A minibinder against a UspA domain-containing protein

The surface covered by this 72-residue binder centred on the last strand of its target, a UspA domain-containing protein from the Terrabacteria group, and took in the neighbouring loops and helices. All structures and binding effects described here came from computation, not measurement.

Target sequence: MFKNILLPYDFENDFSAIPDYLEKVTDEDSVVVIYHVVTENDLAISVKYYNKHKEDIIREKEKKLTPFLRELEKRDIQYKIDVDFGHIKDTILEKITSGDINNGEFDLVIMSNHRVDLNIKHVLGDVTHKIAKRSSVPVLIVK

Starting binder sequence: NKEYAIMELDKEFLKKAGFSPEWVKRLMDLLRKAGFVVKRIFVPGSDAVNLLLIDDENEEIRKDLNVKELPD

Predicted complex (target, then binder):
């Protein structure tokens, strides 16, 4: 079973299948790091037009995660939330390399790619696959 | 539900792990015990080891994926 899992999370994709996969590949000692990257553009908009600080943005993202967190809690899956700011792909790759400050190196990255595509060749053209080709840990891409 | 997953094991990761078709076989067996149908598949353009994972309850979608399966 995997013990330290990185889950890059975005609010534009469907993550409804992820809790079932996590339940199969984790145990009671595992921790899932739910990792959201706020783009520099979204940060600039939030600051300039809405007078927000980074802490406000983080709190909002954590609140938006509530339905997903409930699905993990139903399955007794331990998690923590981590929010960073930057370019999505580079920031995720850097997180994979750096590991979690509390739990150390990740042993799995799980990503959602919820394109409904039964043709396997389309897997390779995705942003998630581009991260997987540069990952130093196994990457599970859930379709 | 009718979803599937791909686990990609990059060749640089495999070299770093010092291992080995035997390590990949042990991982596949672990995933099978976890409730997956697990098959190594050919993915055009990839030099990684690619594992197709399907929930045991949903094995029928395997036929719909039209993938070239490789020996373990």
């Amino acid at each position: 079973m995997f013990k330290n899992i990185l889950l890059p999370y975005d609010f534009e994709n469907d993550f409804s299948a992820i809790p079932d996969y996590l339940e199969k590949v984790t145990d009671e000692d595992s921790v899932v790091v739910i990792y959201h990257v706020v783009t520099e553009n979204d940060l600039a908009i939030s600051v300039k037009y809405y007078n927000k600080h980074k802490e406000d943005i983080i709190r909002e993202k954590e609140k938006k995660l509530t339905p997903f967190l409930r699905e993990l809690e139903k399955r007794d899956i331990q998690y923590k939330i981590d929010v960073d700011f930057g370019h999505i792909k580079d920031t995720i790759l850097e997180k994979i390399t750096s590991g979690d400050i509390n739990n150390g190196e990740f042993d799995l990255v799980i990503m959602s790619n919820h394109r409904v595509d039964l043709n396997i060749k389309h897997v390779l053209g995705d942003v998630t696959h581009k991260i997987a080709k540069r990952s130093s840990v196994p990457v599970l891409i859930v379709k | 539900n009718k979803e599937y997953a791909i686990m990609e094991l990059d060749k640089e990761f495999l070299k770093k792990a010092g291992f080995s078709p035997e390590w990949v076989k042990r991982l596949m067996d672990l995933l099978r015990k976890a409730g997956f149908v697990v098959k190594r598949i050919f993915v055009p353009g990839s030099d990684a080891v690619n594992l197709l994972l399907i929930d045991d309850e949903n094995e029928e979608i395997r036929k719909d994926l039209n993938v070239k399966e490789l020996p373990d």

The binder's first strand paired with the target's last, making backbone hydrogen bonds from Tyr4, Ile6 and Glu8 to the target's Lys143, Ile141 and Val139. Each design below was made by swapping residues in the parent, meaning the best binder up to that point, and was compared with it.

Design 1. Binding after Leu9→Val and Phe36→Ile was predicted to be far weaker. In the parent, Leu9 on the first strand lay against the target's Pro138, and Phe36 on the second covered the target's Tyr21 and Lys24. The variant could not be placed reliably. Both smaller, β-branched side chains may have left gaps, but their effects could not be separated.

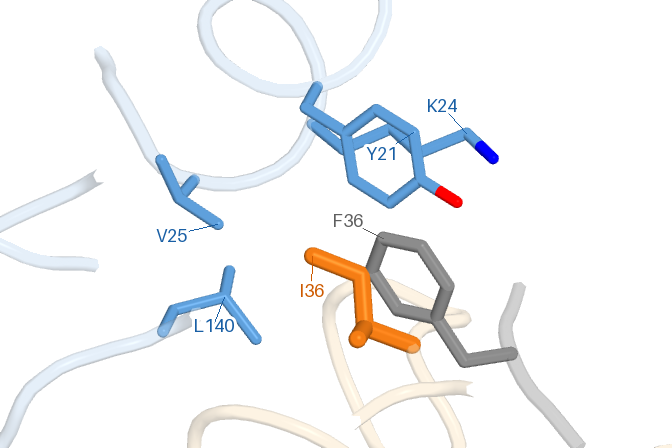
Phe36→Ile, with the old side chain in gray, the new one in orange and the target's Tyr21, Lys24, Val25 and Leu140 in blue. In every panel, a dashed line is a polar contact in that particular model; a bond that most other predictions lack is treated as absent in the text.

Design 2. Variant Phe13→Leu was classed as sharply lowering predicted affinity. From the binder's first helix, the Phe13 ring had rested on the target's Ser136, Val137 and Pro138. Leucine kept the hydrophobic character without the flat ring and perhaps fitted this loop poorly, though no trustworthy complex emerged to show how.

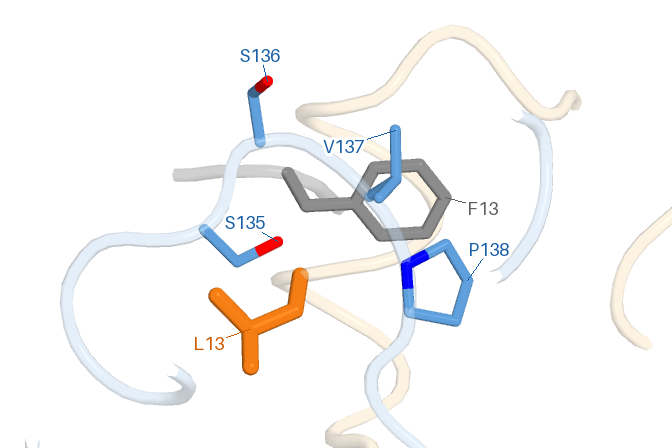
Phe13→Leu, overlaid on the parent's pose beside the target's Ser136, Val137 and Pro138.

Design 3. Computed against the parent, Ala5→Gln with Ala34→Gln was strongly negative for binding. Ala5 on the first strand had nestled among the target's Tyr21, Leu140 and Val142, while Ala34 on the second helix met the target's Lys24. The variant's position was uncertain. A long polar side chain plausibly crowded the hydrophobic site around Ala5, although either swap could have been responsible.

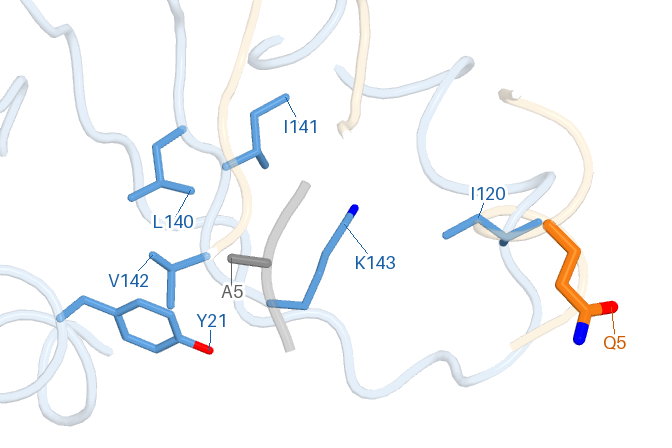
Ala5→Gln, overlaid on the parent's pose among the target's Tyr21, Leu140 and Val142.

Design 4. The variant with Glu3→Asn and Tyr4→Arg probably bound worse, according to the prediction. In the binder's opening loop, Glu3 had only grazed the target, and Tyr4 had lain against the target's Lys143. Arg4 kept the contacts with that lysine and reached the target's Leu118, and both new residues hydrogen-bonded through their backbones to the target's Tyr21. These added contacts did not explain the decline.

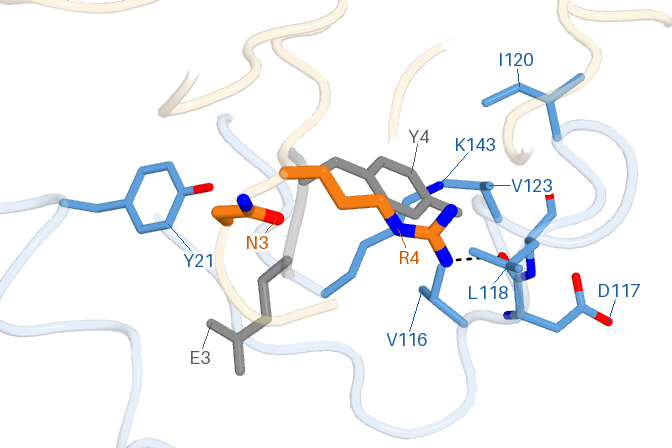
Tyr4→Arg and Glu3→Asn near the target's Tyr21, Leu118 and Lys143.

Design 5. After Leu53→Ala and Leu65→Ala, modelled binding was much weaker. Leu53 on the third strand had brushed the target's Tyr21 and Leu140, and Leu65 on the third helix had leaned on the target's Leu118. No dependable arrangement was found for the variant. Trimming two leucines may have cost hydrophobic packing at the interface or within the binder itself.

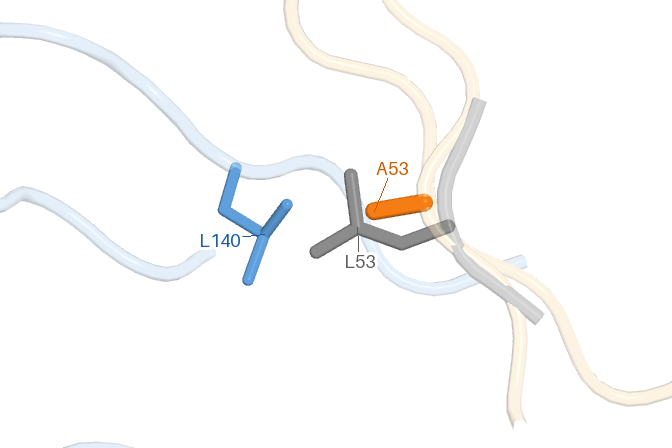
Leu53→Ala beside the target's Leu140.

Design 6. Variant Phe13→Trp was predicted to be affinity-lowering. Like phenylalanine, tryptophan covered the target's Ser136, Val137 and Pro138, and it added a hydrogen bond to the backbone of that serine. The larger ring may have been awkward to accommodate, but the contacts alone gave no reason for the loss.

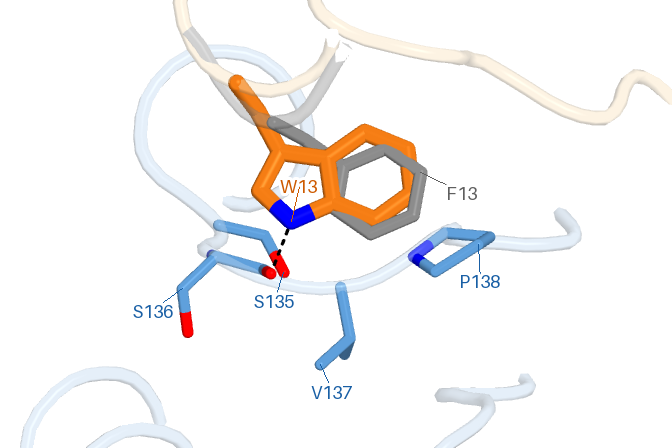
Phe13→Trp against the target's Ser136, Val137 and Pro138.

Design 7. The computed effect of Glu8→Val was positive for binding. Glu8 on the first strand had hydrogen-bonded to the target's His129. Valine gave that up but kept the packing against the target's Ala132 and the backbone bond to its Val139. Valine favors strands and carries no charge to bury, which probably suited this site. This design became the parent.

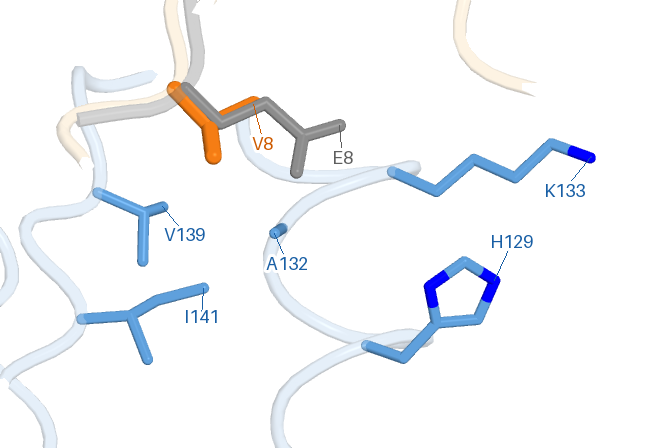
Glu8→Val among the target's His129, Ala132 and Val139.

Design 8. The variant with Tyr4→Phe and Leu53→Ala was expected to bind far worse. Phe4 preserved the packing and backbone bond with the target's Lys143, whereas Ala53 made no lasting contact. The binder shifted, and its Lys16 gained a salt bridge to the target's Glu105. Suspicion fell on Leu53→Ala, shared with design 5, but that swap was never tested alone.

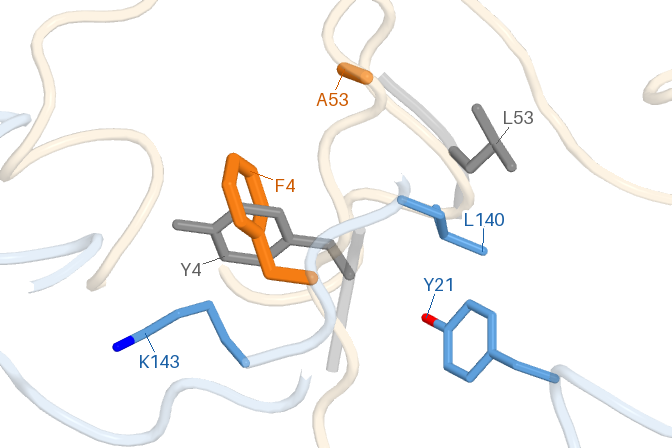
Tyr4→Phe and Leu53→Ala with the target's Tyr21, Leu140 and Lys143.

Design 9. Predicted binding after Tyr4→Lys and Met7→Leu was far weaker. Met7 had reached from the first strand to the target's Phe2, Pro138 and Leu140, and the variant had no reliable placement. Branched leucine may not have fitted where flexible methionine did, and Lys4 would have brought a like charge near the target's Lys143.

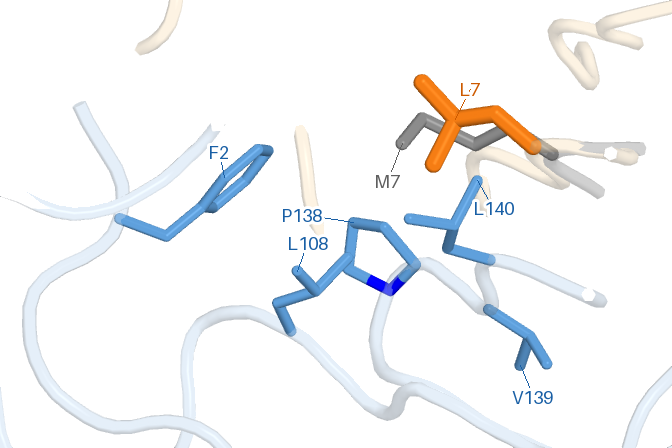
Met7→Leu among the target's Phe2, Pro138 and Leu140.

Design 10. The pair Glu3→Tyr and Met7→Tyr was rated as greatly lowering computed affinity. In this parent, Glu3 touched the target's Ala17, and Met7 occupied the hydrophobic patch just described. The variant's contacts were too uncertain to read. A rigid ring may have overfilled that patch, though the accompanying swap again left the blame unsettled.

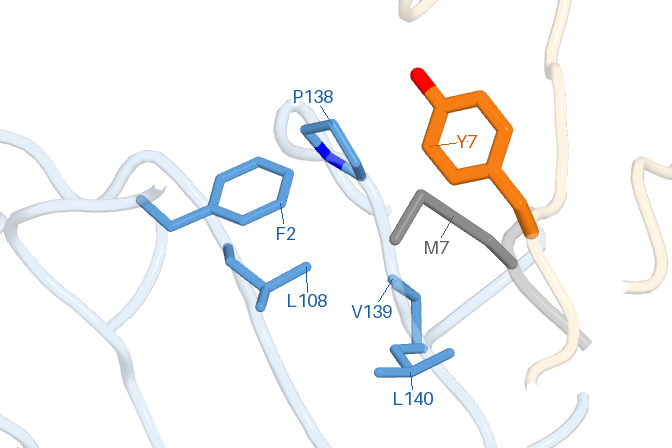
Met7→Tyr, overlaid on the parent's pose near the target's Phe2, Pro138 and Leu140.

Design 11. Computed against the parent, Asp55→Val was heavily negative for binding. Asp55 on the third strand had formed a salt bridge with the target's Lys24, while valine made no consistent contact. The binder's Asp56 took over that bridge, and its Val43 and Asp47 gained contacts with the target's Ile120 and Lys133, respectively. However, Met7 lost the target's Phe2, suggesting that the interface had rearranged unfavorably.

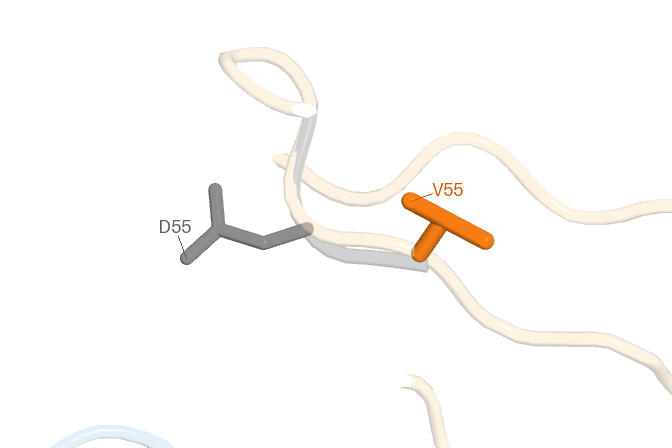
Asp55→Val, with the parent overlaid on the new pose and no target residue near enough to draw.

Design 12. The Glu3→Leu variant probably bound about as well as the parent, as modelled. Leucine lost glutamate's contact with the target's Ala17 and only skimmed its Tyr21 and Lys143, while the binder's Ile6 picked up the target's Val123. This loop position seemed to offer little for a hydrophobic side chain to grip, and the swap was not kept.

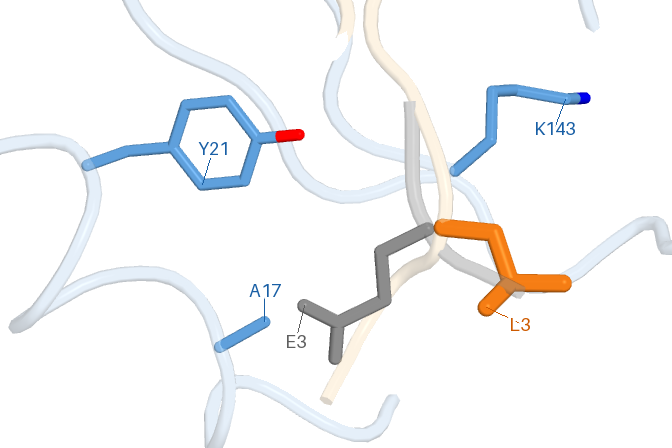
Glu3→Leu near the target's Ala17, Tyr21 and Lys143.

Design 13. Binding after Phe13→Ala and Asp55→Pro was predicted to be stronger. Ala13 retained only Ser136 of the target's loop, and Pro55 traded the salt bridge for packing on the target's Tyr21. The binder's Glu57 now bridged to the target's Lys24, Tyr4 made a backbone hydrogen bond to the target's Tyr21, and Asp10 met the target's Lys133. Proline often sits well against aromatic rings, which may have set it apart from valine, but neither swap could be credited alone. Both were carried forward.

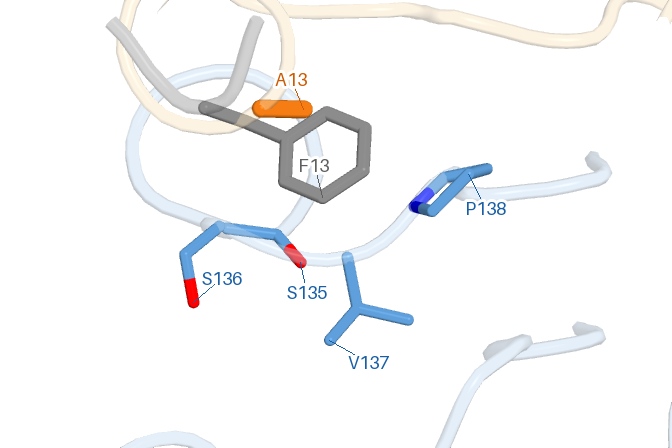
Phe13→Ala beside the target's Ser136, Val137 and Pro138.

Design 14. Variant Leu27→Ile was classed as preserving predicted affinity. Leu27 on the second helix had just reached the target's Phe2. Isoleucine held no steady contact, but the binder's Leu30 settled against that ring, perhaps compensating. The parent was retained.

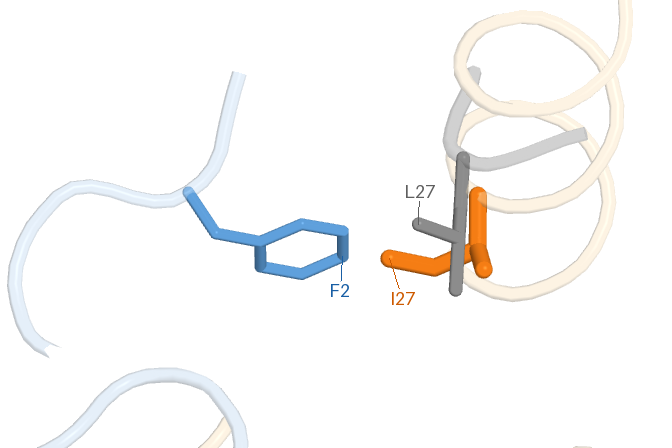
Leu27→Ile near the target's Phe2.

Design 15. The computed outcome of Val8→Leu was negative for binding. Leucine kept both the packing on the target's Ala132 and the backbone bond to its Val139, so the contacts did not account for the difference. Together with design 7, this suggested that valine's compact shape and strand preference mattered beyond hydrophobicity alone.

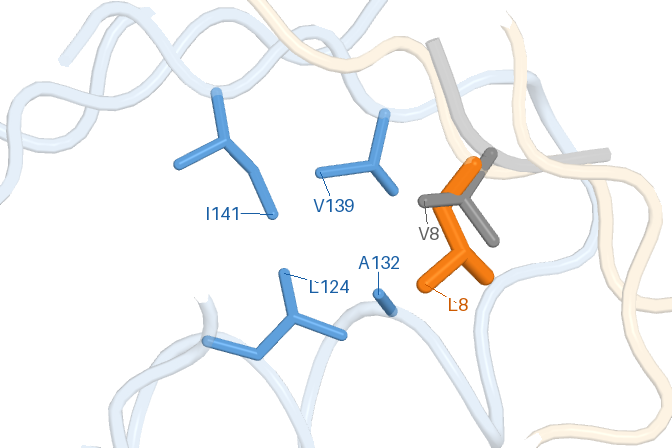
Val8→Leu among the target's Leu124, Ala132, Val139 and Ile141.

Design 16. The Leu27→Met variant was expected to bind about equally well. Flexible methionine rested on the target's Phe2, which leucine had only brushed. That fuller hydrophobic contact apparently added little, and the parent stayed.

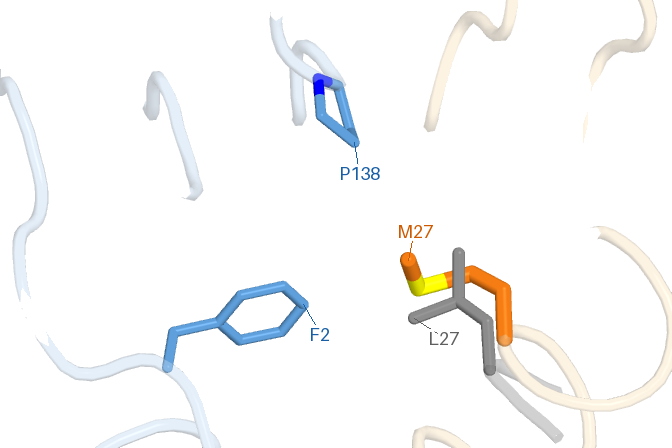
Leu27→Met beside the target's Phe2 and Pro138.

Design 17. After Asp10→Glu and Ala13→Arg, modelled binding was about the same. Glu10, in the loop after the first strand, lay against the target's Lys133 as aspartate had. Arg13 contacted the target's Arg134 and Ser135 instead of Ser136, bringing two positive charges close together. Repulsion may have offset the extra packing, and neither swap was kept.

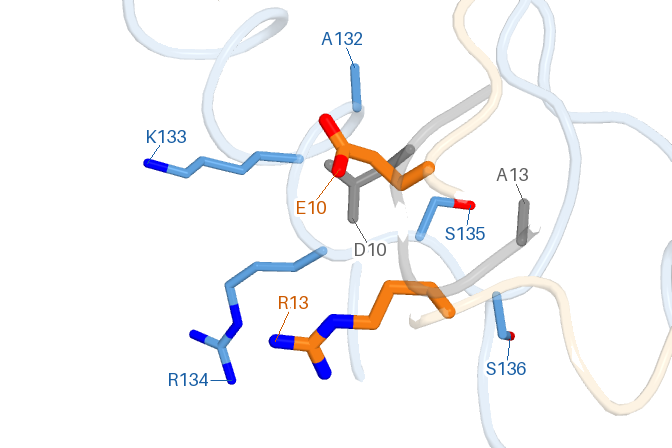
Ala13→Arg and Asp10→Glu, with the parent overlaid on the new pose, near the target's Lys133, Arg134 and Ser135.

Design 18. The pair Asp10→Ser and Leu53→Val was predicted to be affinity-enhancing. Ser10 stayed against the target's Lys133 and added a hydrogen bond to the backbone of its Ser135. Val53 sat on the target's Leu140, which leucine had merely grazed, and Leu30 gained the target's Phe2. A short hydroxyl group may have suited the loop, and a β-branched residue the strand, but their shares were unknown. This design became the parent.

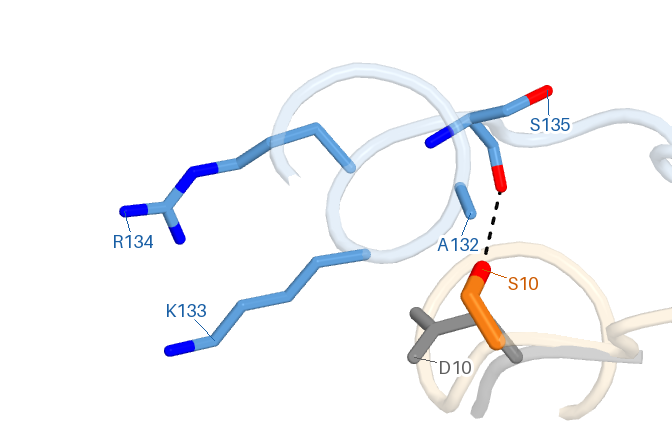
Asp10→Ser beside the target's Lys133 and Ser135.

Design 19. Computed against this new parent, Leu27→Ile was flat for binding. Leu27 now lay against the target's Phe2 and Pro138, whereas isoleucine kept only a glancing contact with the former. The position again appeared tolerant of similar hydrophobic residues, and leucine stayed.

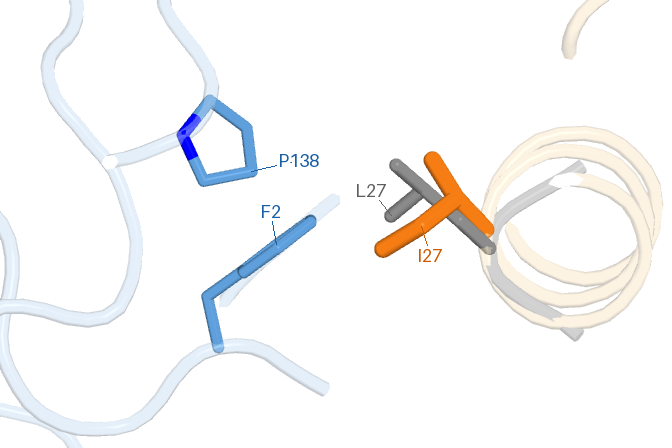
Leu27→Ile near the target's Phe2 and Pro138.

The best design overall was design 18, with predicted binding far better than that of the starting binder and a confidently modelled interface. It carried Glu8→Val, Asp10→Ser, Phe13→Ala, Leu53→Val and Asp55→Pro.

Final binder sequence: NKEYAIMVLSKEALKKAGFSPEWVKRLMDLLRKAGFVVKRIFVPGSDAVNLLVIPDENEEIRKDLNVKELPD

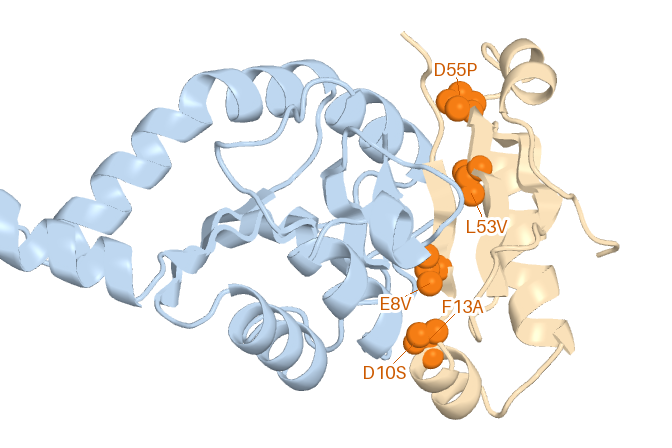
The whole final complex, with the target in pale blue, the binder in pale orange and the side chains that differ from the start as orange spheres.

Against this target, the predictions favored a binder strand paired through the backbone at positions 4, 6 and 8 and lined with closely fitting nonpolar side chains. That meant a small Ala5 among the target's Tyr21, Leu140 and Val142, a flexible Met7 over its Pro138 and Leu140, a compact Val8 on its Ala132, and Leu9 on its Pro138. Of these preferences, only valine at position 8 was isolated by single swaps.

Around that strand, the favored design placed aromatic Phe36 and Pro55 on the target's Tyr21, and Val53 on its Leu140. Small Ser10 and Ala13 faced the target's stretch from Lys133 to Ser136, while Lys16 and Glu57 formed salt bridges with the target's Glu105 and Lys24. Binder position 27 accepted leucine, isoleucine or methionine.

The predictions argued against glutamate or leucine at binder position 8, leucine or tryptophan at 13, and valine at 55. Less certainly, because the swaps came in pairs, they also discouraged enlarging Ala5 or Ala34, replacing Tyr4 or Met7, shrinking Leu9 or Phe36, and cutting position 53 or 65 to alanine. Extra contacts alone did not guarantee stronger predicted binding, and the fit of each side chain seemed to matter more.